# Designing a Minibinder for a Hyphomicrobiales Response Regulator

The target, a response regulator from Hyphomicrobiales or possibly one domain of it: MSSTDQLDRSMRLCLIADRSDLSRRDLARLMAARGYTVVTVATGADLLHEAKLLQPALMLVGTHLTDESGICAISRVRQTRVVGHPAVLYVAQGLASDTAFDAVVAGADDYIAQPFDGDMLDFKLTQLAARGRLVGEPALQTDAATPNLRLVRRA

The starting design, a minibinder of 66 residues: SVLAKLLSIYDDFMDDVVFEVLELRDEAERNGDWASYLSRAKRVYRRLKRKHIRRTTRYIREVRAA

Structure prediction before any mutation:
């Protein structure tokens, strides 16, 4: 019961970057259902700008942005040393691609491959939190219908 | 069902990649030695990718034999 819990409750920001409007809307819906305040952008330039301004807890970065690849955008965010060191989940398209590895090398903390369901997303979010990668992450998602952490831990 | 299994095999592979590359990154951060980080990460990835290809090939052959 620390000040961190109060700060976490006041603002949980997820910044989503993807060139596809459908992808941004779908990802935003998924994250909002999990209690995040969501901001979406289509470009790497806007991703960096908003990351500096908002200091999000989590960024979801798609494979393609309007102005550059998601991997290049991740690298740029990490090289700029955005305050708060947000967790980065790379949203990979499909199988048989080296891009997930490249994203992790560029500074992503994990990846999630489309298509995925809510259970896979919850697993990845729990893994990020368990690794200490989520800045300001609440220990549990108690304000919404909370996923069963016992199922996640078994994985 | 075949697709679901292939996705699972791929997820196992990338989970291993993420785990090992993050361990290398943590090591480099602890000791300040970033000079070899990328080459070590690429070596890990190539090893795990070969293992993954073998596992996938074995599974596909099993499916076709059934």
């Amino acid at each position: 019961m620390s000040s961190t819990d109060q700060l976490d409750r006041s603002m949980r920001l997820c910044l989503i970057a993807d060139r596809s409007d459908l992808s941004r809307r779908d990802l935003a819906r998924l994250m909002a259902a999990r209690g995040y305040t969501v901001v979406t952008v289509a470009t790497g330039a806007d991703l960096l700008h908003e990351a500096k301004l908002l200091q999000p807890a989590l960024m979801l970065v798609g494979t393609h942005l309007t102005d550059e690849s998601g991997i290049c955008a991740i690298s740029r965010v990490r090289q700029t040393r955005v305050v708060g060191h947000p967790a980065v989940l790379y949203v990979a398209q499909g199988l048989a691609s080296d891009t997930a590895f490249d994203a992790v090398v560029a500074g992503a903390d994990d990846y999630i491959a489309q298509p995925f369901d809510g259970d896979m997303l919850d697993f990845k979010l729990t893994q990020l939190a368990a690794r200490g990668r989520l800045v300001g992450e609440p220990a549990l998602q108690t304000d919404a219908a909370t996923p069963n952490l016992r199922l996640v831990r078994r994985a | 069902s075949v697709l679901a299994k292939l996705l699972s095999i791929y997820d196992d592979f990338m989970d291993d990649v993420v785990f090992e590359v993050l361990e290398l990154r943590d090591e480099a951060e602890r000791n300040g030695d970033w000079a070899s980080y990328l080459s070590r990460a690429k070596r890990v990835y190539r090893r795990l990718k070969r293992k993954h290809i073998r596992r996938t090939t074995r599974y596909i052959r099993e499916v076709r034999a059934a």

The binder meets the target with two helices. On the first, Met14, Val17, Val18 and Val21 cover a hydrophobic patch formed by the target's Ala100, Phe101, Val104 and Tyr111, while Asp15 and Arg25 form salt bridges to its Lys124 and Asp109. On the second, Ala41, Lys42 and Tyr45 gather around the target's Phe101. Throughout, residues numbered up to 66 are the binder's, and higher numbers are the target's.

All structures and shifts in binding here come from computation, not experiment. Each mutant is built on the working design, the best so far, and compared with it.

## 1. Positions 41 and 45

With leucine in place of Ala41 and phenylalanine in place of Tyr45, the mutant scores far below the starting design. Both original residues touch the target's Phe101, and the mutant has no reliable bound structure. Leucine may crowd the ring, or the tyrosine hydroxyl may be missed; the pair cannot tell us which.

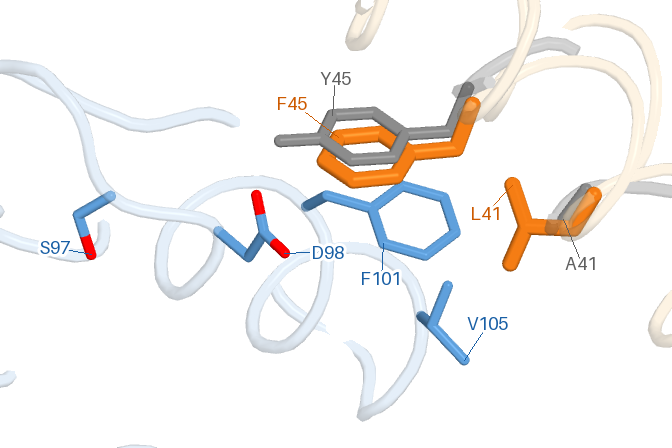
Leu41 and Phe45, overlaid on the earlier pose near Ser97, Asp98, Phe101 and Val105, with old side chains gray, new ones orange and target residues blue. Only one of the repeated predictions is pictured each time, with dashes for its possible hydrogen bonds; the discussion ignores those that don't recur across predictions.

## 2. Position 42

Phenylalanine in place of Lys42 is predicted to be neutral. The new ring lies against the target's Phe101, as the lysine does, and the binder's Val18 picks up a contact with Asp110. An aromatic partner seems to offer nothing extra here, so Lys42 stays.

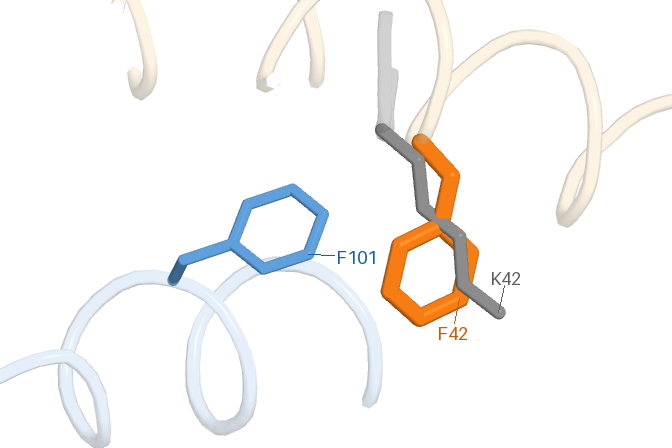
Phenylalanine in place of Lys42, beside the target's Phe101.

## 3. Positions 14 and 45

The mutant with phenylalanine in place of Met14 and isoleucine in place of Tyr45 underperforms in silico. It cannot be placed on the target with confidence. A rigid ring may fit less easily than flexible methionine against Ala100 and Tyr111, but the loss of tyrosine beside Phe101 could equally be responsible.

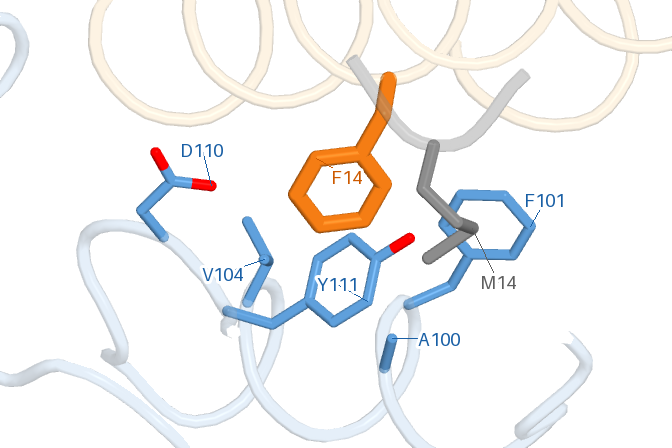
Phenylalanine in place of Met14, with the target's Ala100, Phe101, Val104, Asp110 and Tyr111.

## 4. Position 21

Asparagine in place of Val21 makes predicted affinity decrease sharply. Valine sits against the target's Phe101 and Val104, whereas the mutant has no dependable binding mode. The two side chains are similar in size, so polarity is the likely problem: an amide buried here would give up water without finding hydrogen-bond partners.

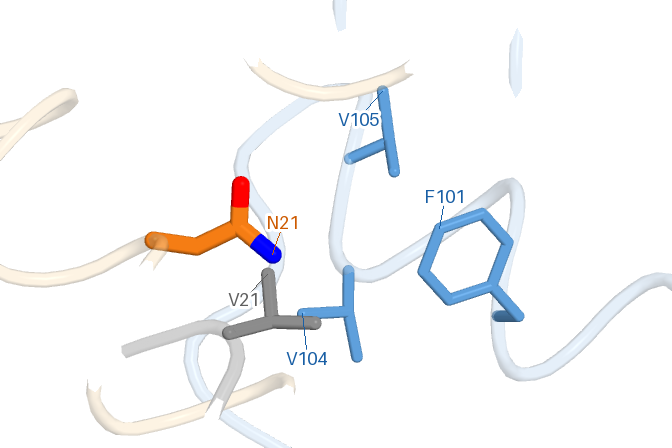
Asparagine in place of Val21, near the target's Phe101, Val104 and Val105.

## 5. Positions 11 and 20

For methionine in place of Asp11 and arginine in place of Glu20, the predicted effect is positive. Met11 trades the aspartate's hydrogen bond to Tyr111 for nonpolar contact with the target's Met120. The binder's Asp15 takes over bonding to Tyr111, and Val18 reaches Asp110. Position 20 has no lasting target contact either way, which points toward Met11, though neither change is tested alone. Both enter the working design.

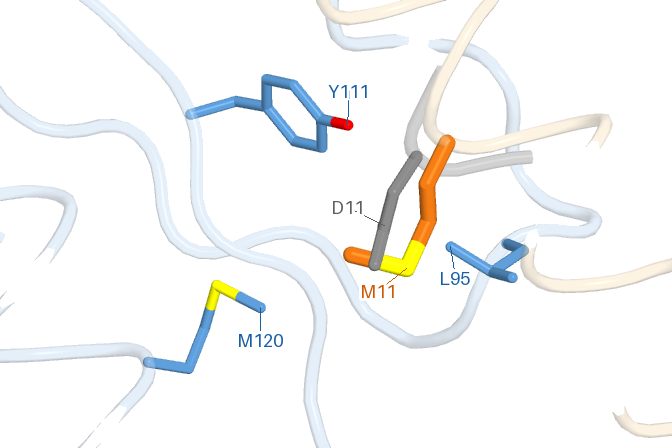
Methionine in place of Asp11, with the target's Leu95, Tyr111 and Met120.

## 6. Positions 7 and 21

Arginine in place of Leu7, together with alanine in place of Val21, is predicted to be deleterious. Arg7 keeps the contact with the target's Leu95, adds Pro115, and hydrogen-bonds to the backbone of Ala113 and Pro115. Ala21, however, loses Phe101 and only grazes Val104. Thinner packing on the hydrophobic patch plausibly outweighs the new bonds at its edge.

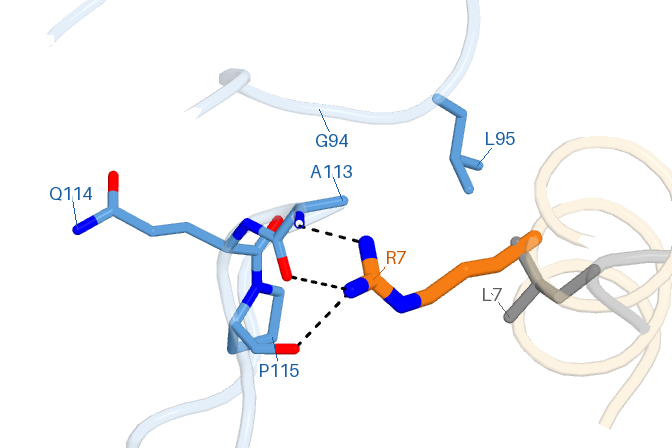
Arginine in place of Leu7, with the target's Gly94, Leu95, Ala113, Gln114 and Pro115.

## 7. Positions 10 and 22

Given phenylalanine in place of Tyr10 and valine in place of Leu22, the mutant outperforms the working design in silico. Phe10 keeps the target's Leu95 and adds Ser97. The shorter Val22 retains Val104 but withdraws from Asp109 and Arg131, charged residues that may be poor company for leucine.

Contacts shift along the helix: Phe13, Met14 and Val17 gain Ser97, Thr99 and Ala100 respectively, while Leu7 slips from Leu95, Met11 from Met120, and Asp15 from Tyr111. Credit cannot be divided between the changes, and both are carried forward.

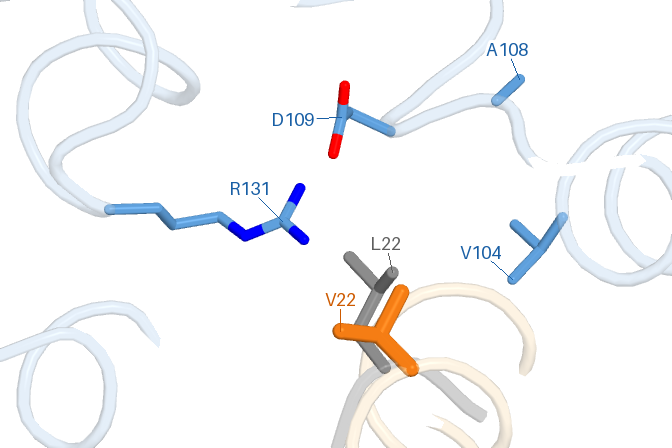
Valine in place of Leu22, with the target's Val104, Ala108, Asp109 and Arg131.

## 8. Position 42

Arginine in place of Lys42 leaves predicted affinity about the same. It too rests on the target's Phe101. Lysine, arginine and phenylalanine all seem able to supply the modest packing this position offers, and lysine remains.

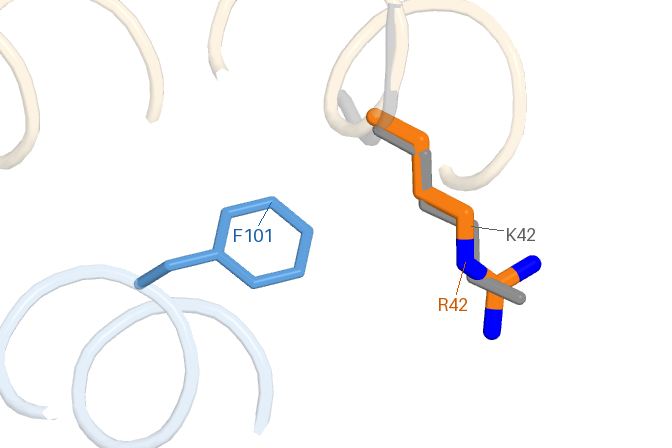
Arginine in place of Lys42, beside the target's Phe101.

## 9. Positions 25 and 45

With aspartate in place of Arg25 and arginine in place of Tyr45, the predicted effect is strongly negative. No convincing complex emerges. In the working design, Arg25 lies near the like-charged Arg131, but it pairs with the target's Asp109 and hydrogen-bonds to the backbone of Val104, Gly107 and Ala108. Aspartate can neither donate those bonds nor pair with an acid. Tyr45, which bonds to the backbone of Ser97 and Asp98, goes too, so either loss could explain the result.

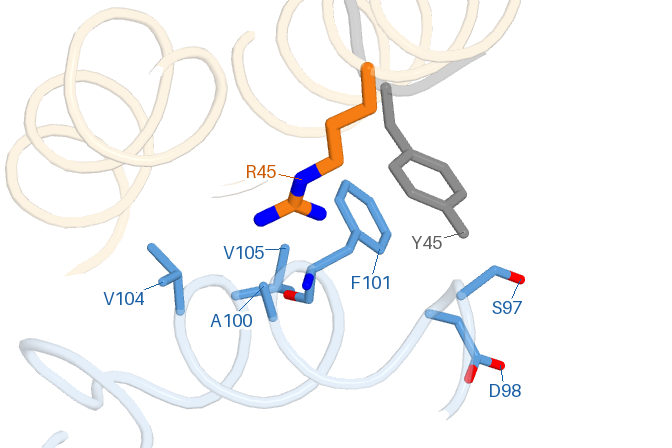
Arginine in place of Tyr45, overlaid on the earlier pose near the target's Ser97, Asp98, Ala100, Phe101, Val104 and Val105.

## 10. Position 22

Asparagine in place of Val22 brings a large increase in predicted affinity. Where valine leans on the target's Val104, asparagine hydrogen-bonds to the backbone of Asp109. The binder's Val21 and Tyr37 now engage Val105, and Glu29 forms a salt bridge with Arg81, while Met14 leaves Thr99 and Ala100, and Val17 leaves Ala100.

Compare position 21, where the same substitution has the opposite effect. One residue along, the side chain faces a loop with an available backbone partner, which probably makes the amide worthwhile. Asn22 joins the working design.

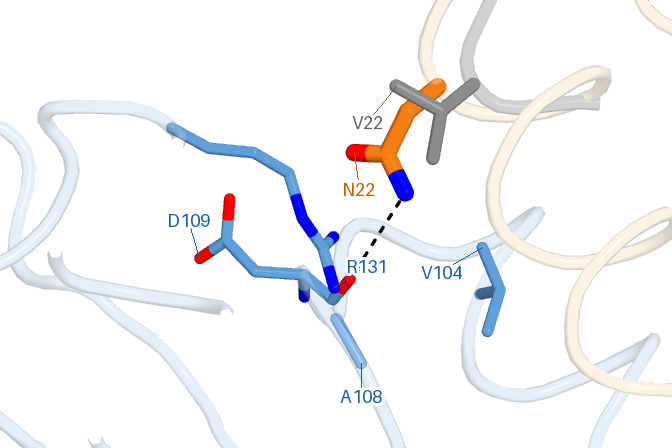
Asparagine in place of Val22, with the target's Val104, Ala108, Asp109 and Arg131.

## 11. Position 39

The predicted effect of aspartate in place of Ser39 is negligible. Neither residue makes sustained contact with the target, so the added charge presumably has little to act on. Serine is retained.

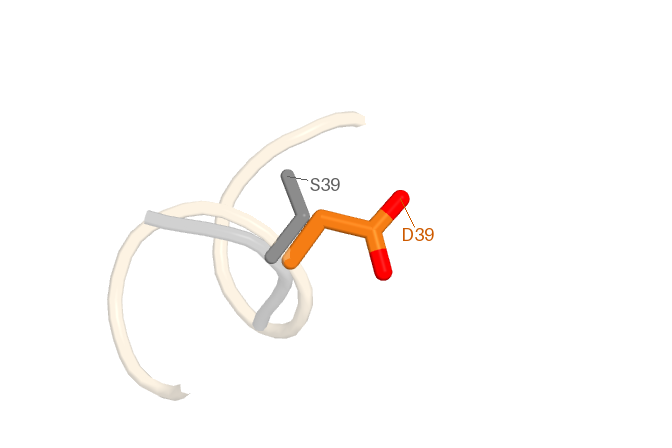
Aspartate in place of Ser39, with no target residue close enough to draw.

## 12. Positions 10 and 14

Leucine in place of Phe10 and glycine in place of Met14 give a mutant that scores well below the working design. Leu10 holds the target's Leu95 but loses Ser97. Met14 packs against Ser97 and Tyr111, whereas glycine merely brushes Ala100 and Tyr111 and may also loosen the helix. Farther off, Glu29 loses Arg81 and Tyr37 loses Val105. New contacts from Asp15 to Lys124 and Val18 to Val104 apparently cannot compensate.

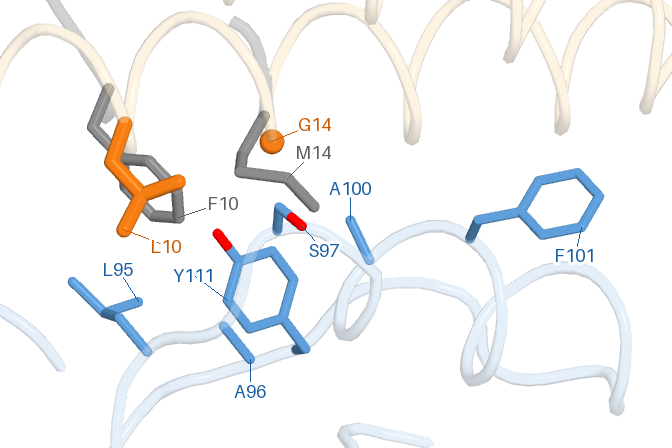
Leu10 and Gly14, with the target's Leu95, Ala96, Ser97, Ala100, Phe101 and Tyr111.

## 13. Position 17

Isoleucine in place of Val17 scores level with the working design. The longer side chain keeps the target's Phe101 and reaches Ser97. Met11 gains Leu95 and Met14 gains Ala96, but Phe10 leaves Ser97 and Lys49 loses its salt bridge to Asp98. Gains and losses appear to cancel, and valine stays.

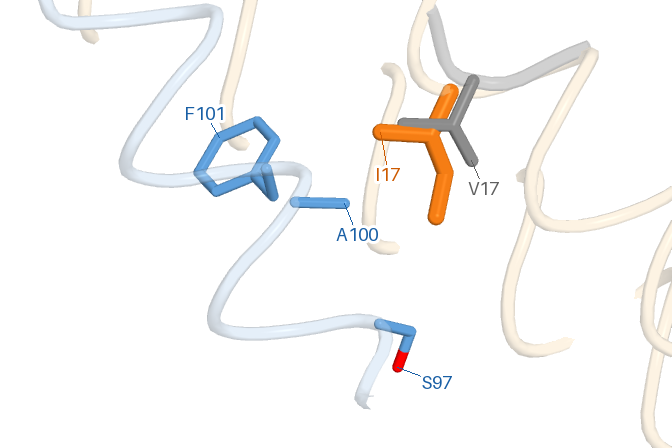
Isoleucine in place of Val17, with the target's Ser97, Ala100 and Phe101.

## 14. Positions 7 and 41

Combining tyrosine in place of Leu7 with asparagine in place of Ala41 is predicted to be highly deleterious. The mutant's position on the target is uncertain. Leu7 hardly reaches Leu95, whereas Ala41 sits directly against Phe101. Suspicion falls on position 41, since the earlier mutant that enlarges it also fares poorly, but neither isolates the change.

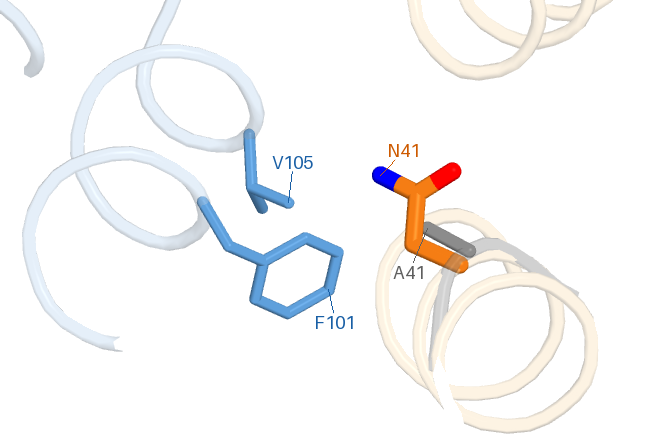
Asparagine in place of Ala41, overlaid on the earlier pose near the target's Phe101 and Val105.

## 15. Positions 20 and 45

Predicted affinity decreases steeply with glutamate in place of Arg20 and leucine in place of Tyr45. Position 20 again has no stable target partner. Leu45 still touches the target's Phe101 but gives up tyrosine's packing and hydrogen bonds with Ser97 and Asp98. Phe13 also loses Ser97, and Val17 loses Phe101. Removing tyrosine is the likelier cause, although a longer-range effect of the charge reversal remains possible.

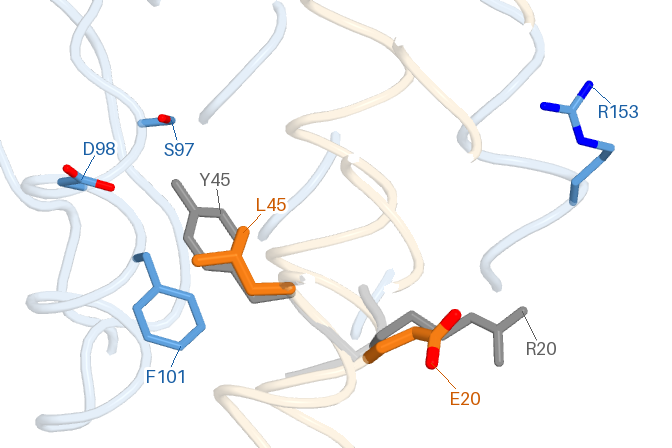
Leu45 and Glu20, with the target's Ser97, Asp98, Phe101 and Arg153.

## 16. Positions 13 and 49

The mutant carrying tyrosine in place of Phe13 and glutamate in place of Lys49 underperforms badly in silico. Tyr13 keeps only a trace of phenylalanine's contact with the target's Ser97. Glu49 loses the salt bridge to Asp98 and may be repelled by it. The bridge also disappears in the neutral Ile17 mutant, so its loss alone is probably not the whole explanation.

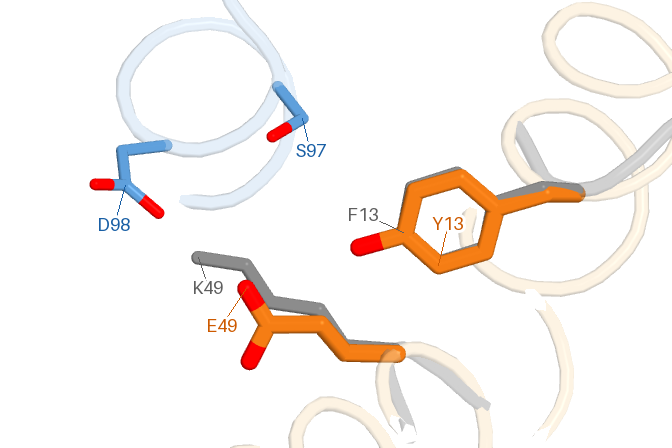
Tyr13 and Glu49, with the target's Ser97 and Asp98.

## The final design

The best design overall is mutant 10: SVLAKLLSIFMDFMDDVVFRVNELRDEAERNGDWASYLSRAKRVYRRLKRKHIRRTTRYIREVRAA

It differs from the start by Phe10, Met11, Arg20 and Asn22. It scores far above the starting design, and its interface is modelled with confidence, with Met11 back against the target's Met120.

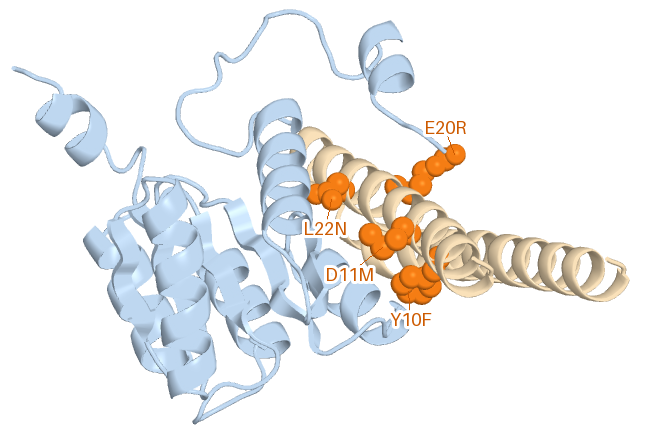
The final complex, with the target pale blue, the binder pale orange and side chains that differ from the start as orange spheres.

## What this target wants from a binder

The predictions favor a close hydrophobic fit around the target's Phe101, Val104 and Val105: valine at binder position 21, valine or isoleucine at 17, and probably a small residue at 41. Phe10, Met11, Phe13, Met14 and Val18 extend this surface across Leu95, Ser97, Tyr111 and Met120. Positions 39 and 42 tolerate the substitutions tried.

Around that core, they favor polar groups with specific partners. Asn22, the clearest single gain, and Arg25 bond to the target's backbone in and near the Gly107 to Asp109 loop. Tyr45 combines packing on Phe101 with hydrogen bonds to Ser97 and Asp98, and every mutant replacing it scores lower, though always alongside a second change. Tyr37 bonds to the backbone of Val105, while Glu29 and Lys49 complement Arg81 and Asp98.

The clearest thing to avoid is a polar side chain at 21. Evidence from paired changes also argues against shrinking 14 or 21, enlarging 41, and placing acids at 25 or 49, opposite the target's aspartates.